# Mutating a minibinder against the Sigma D regulator

The target is the Sigma D regulator from Gammaproteobacteria.

Target sequence: MLDSVAQDSRTASVVARWLAERNELLVLYCRLTGKRKDQVLPDKSQINQFCDILIDYVSAGHFEVYEQVVSLCDKKGPQSLQLLEEVFPRISKTTDIVVDFNDKYSDDQANEELMSQLDKDLSKLGEAIASRVELEDQLIDTLAEFH

Starting binder sequence: MSPFERAEELYERFRGKDPALARRFLRAYLRSFEETGDRDEAYRAAAEAMREALEEEERRARQ

A model of the two together, with the target as the first chain:
């Protein structure tokens, strides 16, 4: 009984921490893409900070959060399973885009050619993040229905 | 213990630390999922990568 209550509280804490990290990611994304007319390129530390938050957020989704939703959906039956079939593959495709971006921009090999691609890559990543957030909100709504 | 539960337990040791390791674990997950279409196999691959990383850390700590 106490273990069940403690586990429910820990799950809520994990989800809250994950959503806070998502919000920080979105703020950092806006900073990287905003006011480009006033700046030639973002500095390396801003890019590194963004990449660190990005990979933490995505990793926590796959390794801590999404399977909590899957467990609840198995309890609800066919409608919940249909949601997973439609949503999870699309989330996984955005994970590919995230990992590729992170691999390209998070190491020491940044150069002028790479930075010339940054705006295009950020635009592609931004579309992936927006799609991911929308899909994740559908999953979060499922969690809210279970209390 | 399910494959997800094993991967989750191991992931707790790495949360918020090394971005290169996080990419390594995600790529193991994604590669296996692309090959098999099976989430259990994807979590087994991720957990294997995490276990290897822990062994590497332990080896360095003994030296």
């Amino acid at each position: 009984m106490l273990d069940s209550v403690a586990q429910d509280s820990r799950t809520a804490s994990v989800v809250a921490r994950w959503l806070a990290e998502r919000n920080e990611l979105l703020v950092l994304y806006c900073r990287l893409t905003g006011k480009r007319k006033d700046q030639v390129l973002p500095d390396k530390s801003q890019i590194n900070q963004f990449c660190d938050i990005l990979i933490d957020y995505v990793s926590a989704g796959h390794f801590e959060v999404y399977e909590q939703v899957v467990s609840l959906c198995d309890k609800k039956g066919p409608q919940s399973l249909q949601l997973l079939e439609e949503v999870f593959p699309r989330i996984s495709k955005t994970t590919d885009i995230v990992v590729d971006f992170n691999d390209k921009y998070s190491d020491d090999q940044a150069n002028e050619e790479l930075m010339s691609q940054l705006d295009k890559d950020l635009s592609k990543l931004g579309e992936a993040i927006a799609s991911r957030v929308e899909l994740e909100d559908q999953l979060i709504d499922t969690l809210a229905e279970f209390h | 213990m399910s494959p997800f539960e094993r991967a989750e337990e191991l992931y707790e040791r790495f949360r918020g630390k090394d971005p290169a390791l996080a990419r390594r674990f995600l790529r193991a997950y994604l590669r296996s999922f692309e090959e098999t279409g099976d989430r259990d196999e994807a979590y087994r691959a991720a957990a294997e990568a995490m276990r290897e990383a822990l062994e590497e850390e332990e080896r360095r700590a003994r030296q």

Every structure and binding change described here is a computational prediction, and none has been checked by measurement.

## 1. D38->S

Predicted binding improves with D38->S, and this mutant becomes the baseline. Position 38 lies in the loop between the binder's second and third helices, where neither aspartate nor serine makes lasting contact with the target. Contacts therefore do not explain the gain. Serine may suit the loop better, or shedding a negative charge may help against an acidic target surface.

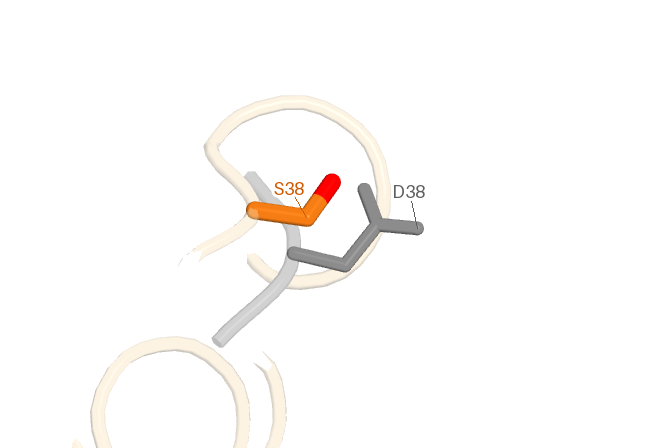
D38->S, with the old side chain in gray and the new one in orange; target residues, blue in the close-ups, are too distant to appear here. The close-ups each come from a single predicted structure, whose polar contacts are dashed; the text goes by what most predictions agree on, which may be fewer bonds.

## 2. R15->I

R15->I sharply reduces predicted binding. In the loop after helix 1, the binder's R15 forms a salt bridge with target E64, despite lying near the positively charged target R17. Isoleucine removes that repulsion but cannot form the bridge, and the mutant has no reliable modelled placement. The attraction seems to matter more than the repulsion.

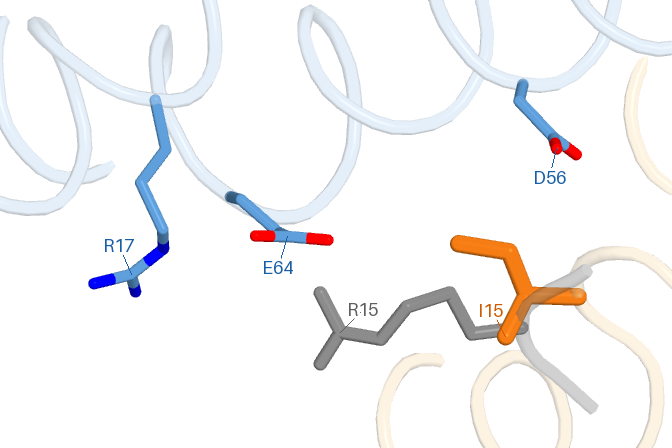
R15->I beside target R17, D56 and E64.

## 3. L30->F

With L30->F, predicted binding is greatly reduced. The leucine, on binder helix 2, rests against target S92, T95 and D96. With phenylalanine, the way the proteins meet becomes uncertain. A larger, rigid ring may not fit where this binder helix lies against the target's helix.

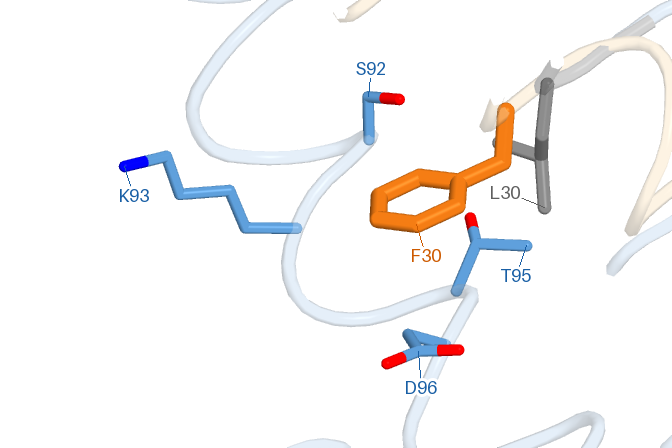
L30->F with target S92, K93, T95 and D96.

## 4. Y11->H

Y11->H brings a large reduction in predicted binding. On binder helix 1, the tyrosine covers target S59, A60, F63 and E64. Histidine keeps all of these except A60, and a salt bridge appears between binder E8 and target R10. The smaller, more polar ring is probably a poorer partner for the hydrophobic target F63.

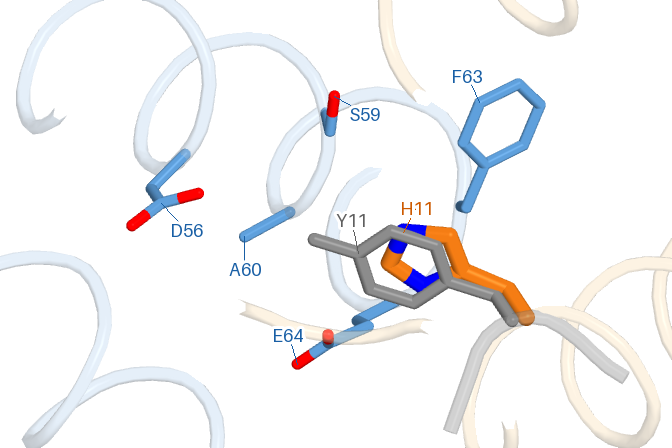
Y11->H near target S59, A60, F63 and E64.

## 5. R27->Y

Predicted binding is strongly reduced by R27->Y. From binder helix 2, arginine lies against target V99 and forms salt bridges with target D100 and D103. Tyrosine offers nonpolar surface but no positive charge, and the resulting complex cannot be modelled with confidence. Losing the pairing with the aspartates is a likely cause.

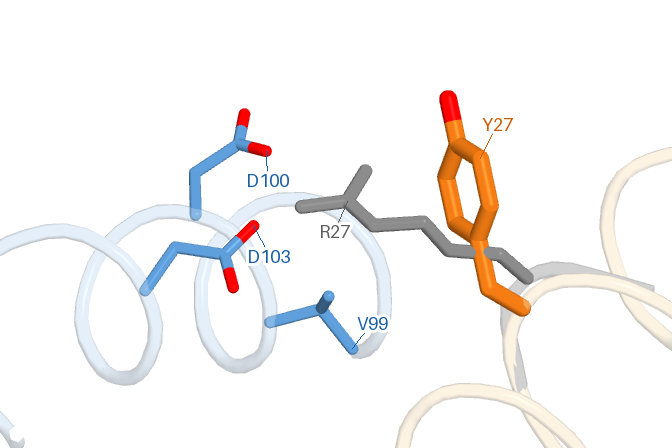
R27->Y, overlaid on the baseline's pose, with target V99, D100 and D103.

## 6. A22->H

A22->H improves predicted binding and joins D38->S in the baseline. Alanine, early in binder helix 2, touches only target I55. Histidine preserves that contact and extends to target S59, forming a hydrogen bond with it. A polar ring plausibly suits this boundary between a hydrophobic side chain and a hydroxyl.

Other shifts may contribute: binder F4 and E8 both reach target Q68, while binder R39 loses contact with target V70.

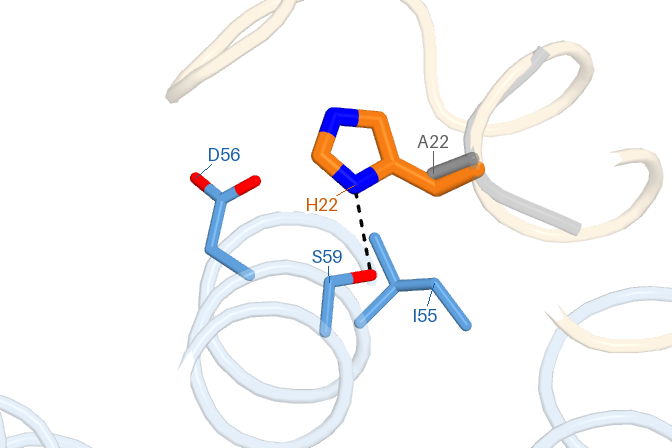
A22->H alongside target I55, D56 and S59.

## 7. R15->H

The R15->H mutant shows much reduced predicted binding. Where the binder's arginine forms a salt bridge with target E64, the shorter and mostly neutral histidine only grazes it. Together with the isoleucine result, this suggests that the loop position needs both reach and positive charge.

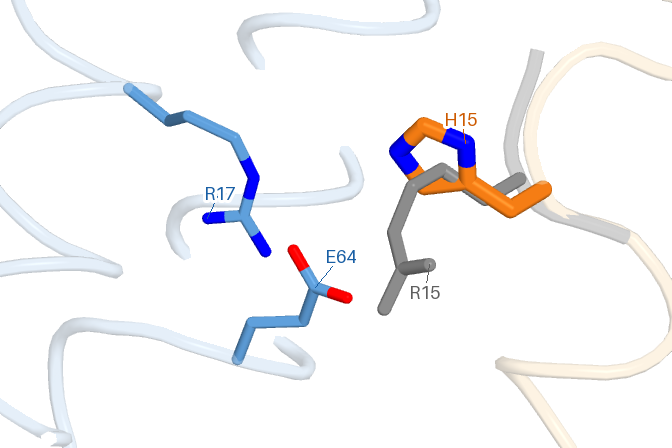
R15->H with target R17 and E64.

## 8. A46->M

A46->M reduces predicted binding by a wide margin. Both side chains contact target F63 from binder helix 3. The mutant gains hydrogen bonds from binder R23 to target S106 and from binder Y43 to target E67. However, binder F4 loses target E64 and Q68, and binder E8 also loses Q68. Methionine may crowd the space around F63 and displace helix 1.

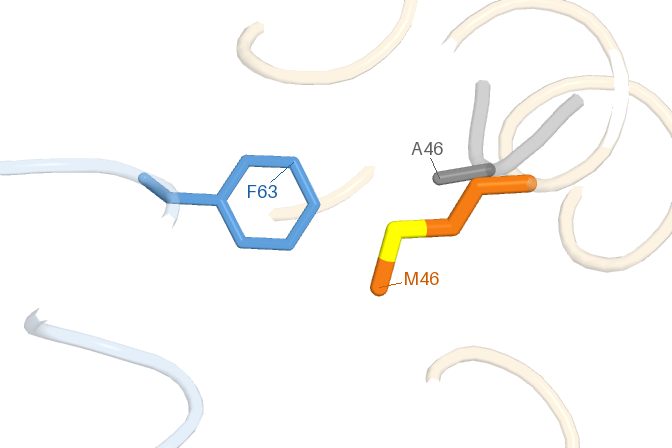
A46->M next to target F63.

## 9. R27->N

Predicted binding is again heavily reduced when binder position 27 changes, this time by R27->N. Asparagine only brushes target V99, and the salt bridges to target D100 and D103 disappear. Binder E12 also ends up near the like-charged target E64. Neither an aromatic nor a small polar residue replaces arginine, which points to a need for a long, positive side chain.

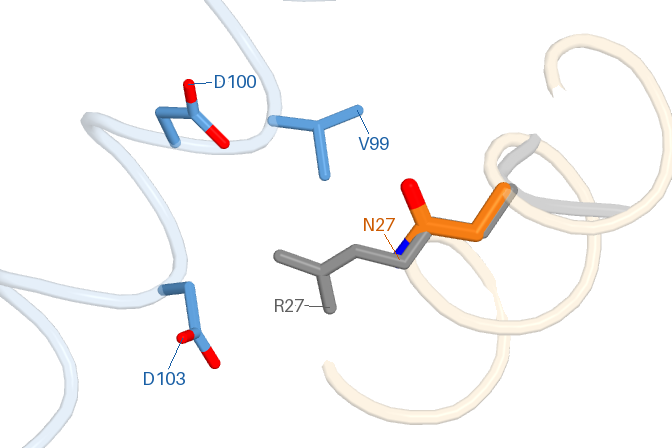
R27->N facing target V99, D100 and D103.

## 10. G16->F

G16->F leaves predicted binding far below the baseline. This glycine in the binder's first loop has only marginal contact with target D56, and the phenylalanine mutant adopts no dependable position on the target. So light a contact explains little. The loop may need glycine's backbone freedom, or there may be no room for a ring.

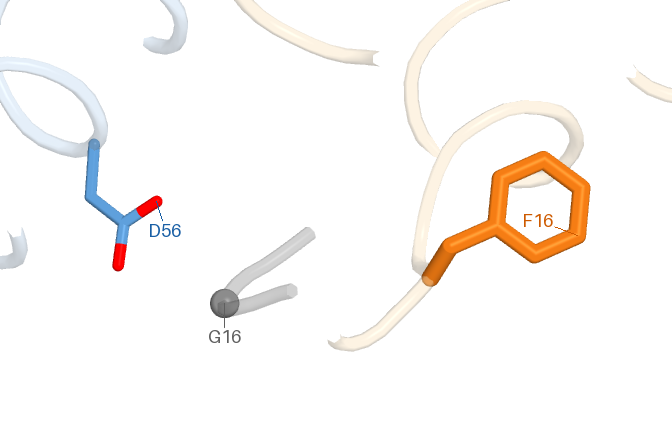
G16->F, superimposed on the baseline's pose, near target D56.

## 11. R23->K

R23->K reduces predicted binding, though less severely than the preceding mutation. Arginine on binder helix 2 contacts target V99, N102 and D103, with a hydrogen bond to N102 and a salt bridge to D103. Lysine keeps the bridge, still touches N102 and picks up target I55, but loses V99 and the hydrogen bond. Binder R27 also loses its bridge to target D100. Charge alone appears insufficient, perhaps because arginine's broad guanidinium group engages several partners at once.

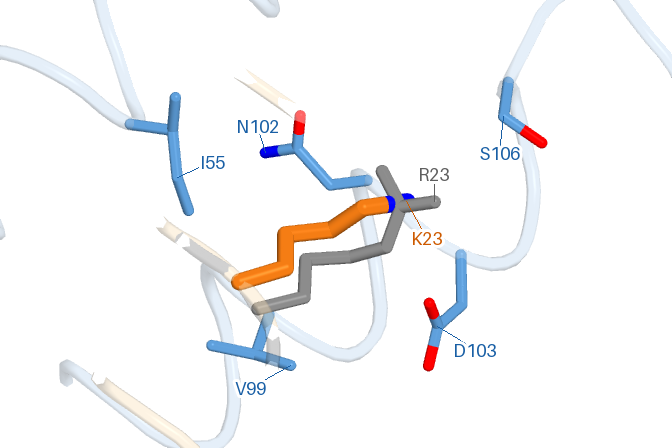
R23->K among target I55, V99, N102, D103 and S106.

## 12. F33->Y

Predicted binding is essentially unchanged by F33->Y, so the baseline keeps phenylalanine. Late in binder helix 2, that residue leans against target P89 and S92, whereas tyrosine touches only S92. This edge of the interface seems to tolerate the added hydroxyl without benefiting from it.

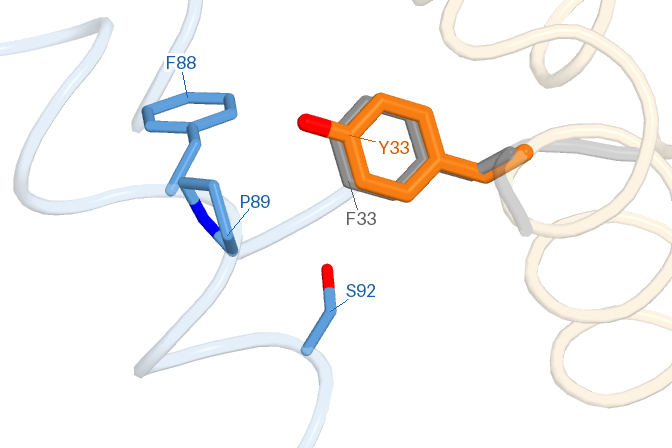
F33->Y near target F88, P89 and S92.

## 13. Y29->K

A steep reduction in predicted binding follows Y29->K. The tyrosine on binder helix 2 sits against the rings of target H62 and F63, and with lysine the modelled arrangement is no longer trustworthy. Lysine lacks a flat aromatic face and probably brings charge into a patch that is better covered by a ring.

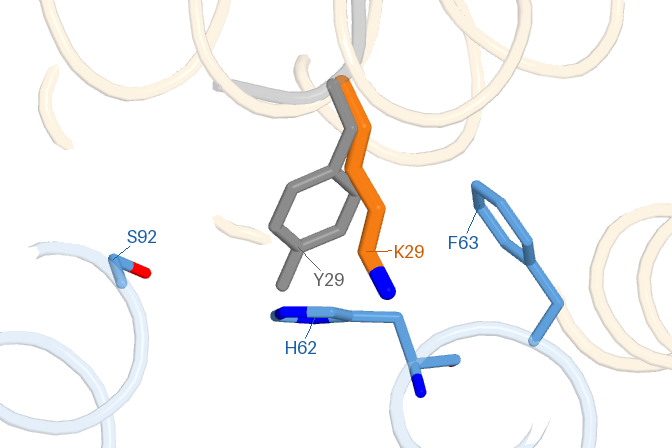
Y29->K, placed on the baseline's pose, with target H62, F63 and S92.

## 14. R23->F

R23->F markedly reduces predicted binding and leaves the binder's placement in doubt. Phenylalanine could in principle cover target V99, but it can reproduce neither arginine's hydrogen bond to target N102 nor its salt bridge to target D103. The milder loss with lysine fits the idea that positive charge supplies part of what this position needs.

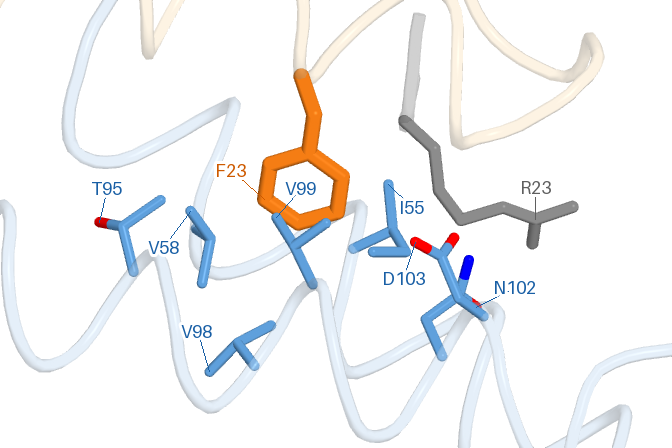
R23->F surrounded by target I55, V99, N102 and D103.

## 15. E12->Q

E12->Q yields improved predicted binding and is added to the baseline. The glutamate on binder helix 1 has no persistent target contact, while glutamine forms a hydrogen bond with target E64. Swapping a carboxylate for an amide likely turns a repelling neighbor into a hydrogen bond donor of similar size. The gain comes even though binder Y11 loses target A60 and binder H22 sits less snugly against target S59, keeping its hydrogen bond.

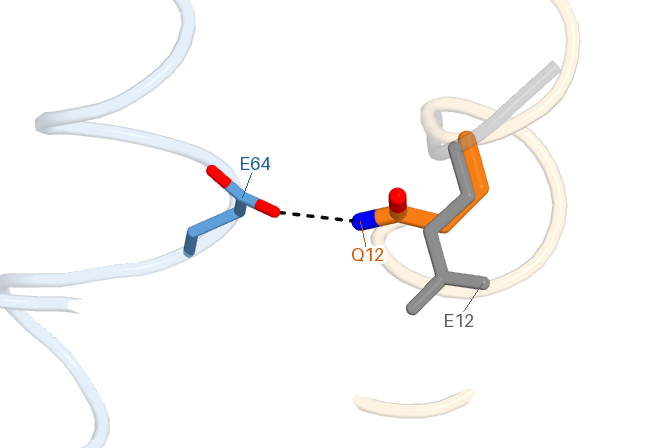
E12->Q beside target E64.

## 16. L26->H

Predicted binding is substantially reduced with L26->H. From binder helix 2, leucine nestles among target I55, V58, H62, F63 and V99. Histidine adds contact with target T95 and a hydrogen bond to target S59, but gives up H62 and F63.

The surroundings shift too. Binder Y29 loses target F63, and binder F4 and Q12 lose target E64. New contacts, from binder A7 to target F63, Y11 to target E64 and the G16 backbone to target D56, do not compensate. A polar ring probably fits poorly in this largely hydrophobic hollow.

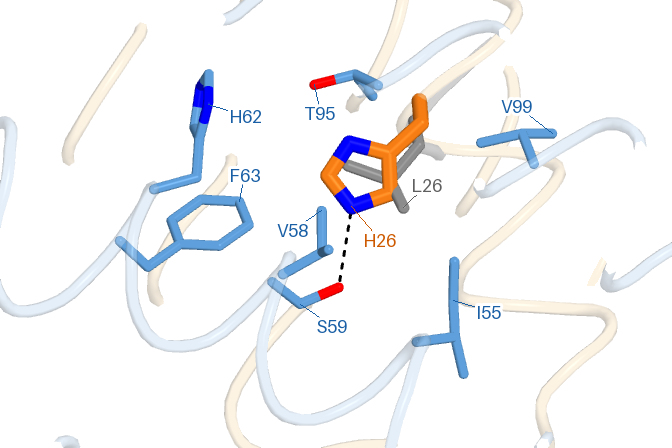
L26->H amid target I55, V58, S59, H62, F63, T95 and V99.

## 17. Y11->W

Y11->W reduces predicted binding, and the baseline retains tyrosine. Tryptophan keeps the contacts with target S59, F63 and E64 and adds A60, while binder H22 settles closer against target S59. These gains do not account for the loss. Since the smaller histidine also fares worse, tyrosine's size and shape may simply fit best of the three.

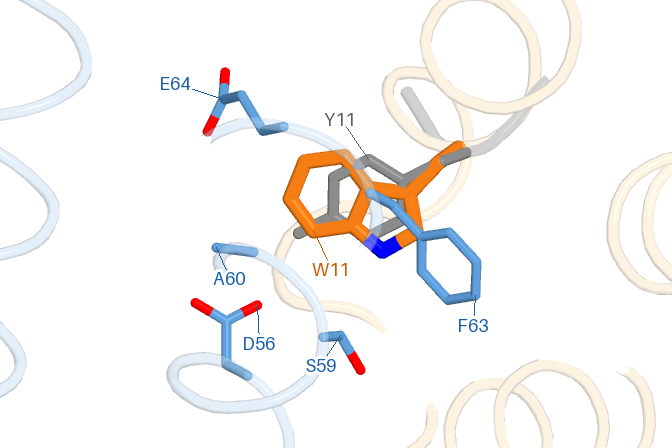
Y11->W with target S59, A60, F63 and E64.

## The final design

The best design carries E12->Q/A22->H/D38->S. Its predicted binding is greatly improved over the start, and its interface is modelled with confidence.

Final binder sequence: MSPFERAEELYQRFRGKDPALHRRFLRAYLRSFEETGSRDEAYRAAAEAMREALEEEERRARQ

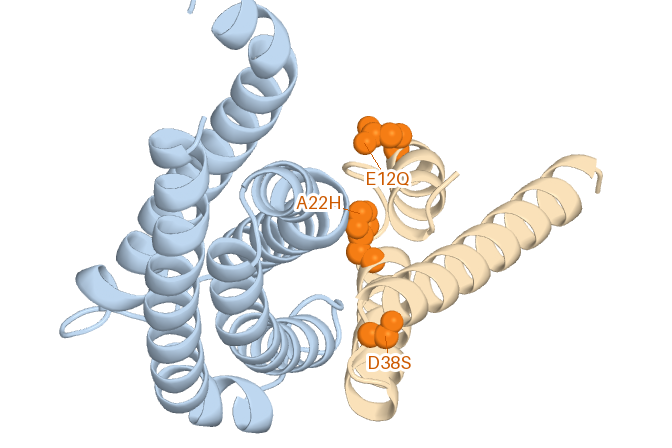
The final complex, with the target in pale blue, the binder in pale orange and the side chains changed by E12->Q/A22->H/D38->S as orange spheres.

## What the predictions favor against this target

The predictions favor a closely fitted nonpolar center around target F63. Binder L26 works best as the existing aliphatic residue, Y11 and Y29 as tyrosines, and A46 as a small side chain. Binder F4, F25, Y43 and M50 also contact F63, although their contributions are untested. Nearby, leucine at binder position 30 suits the stretch from target S92 to D96, and position 33 accepts phenylalanine or tyrosine.

Around this center, the acidic target surface favors long, positive side chains. Binder R15 pairs with target E64, R23 with target D103, and R27 with target D100 and D103. Binder R39 also bridges to target E67 but is untested. The favored additions are modest and polar: Q12 toward target E64, H22 toward target S59, and S38 away from the interface.

The predictions argue against replacing the tested arginines, even with lysine at position 23, and against an acidic side chain at position 12. They also disfavor extra bulk at binder positions 11, 16, 30 and 46, and histidine or lysine in place of the central leucine and tyrosines.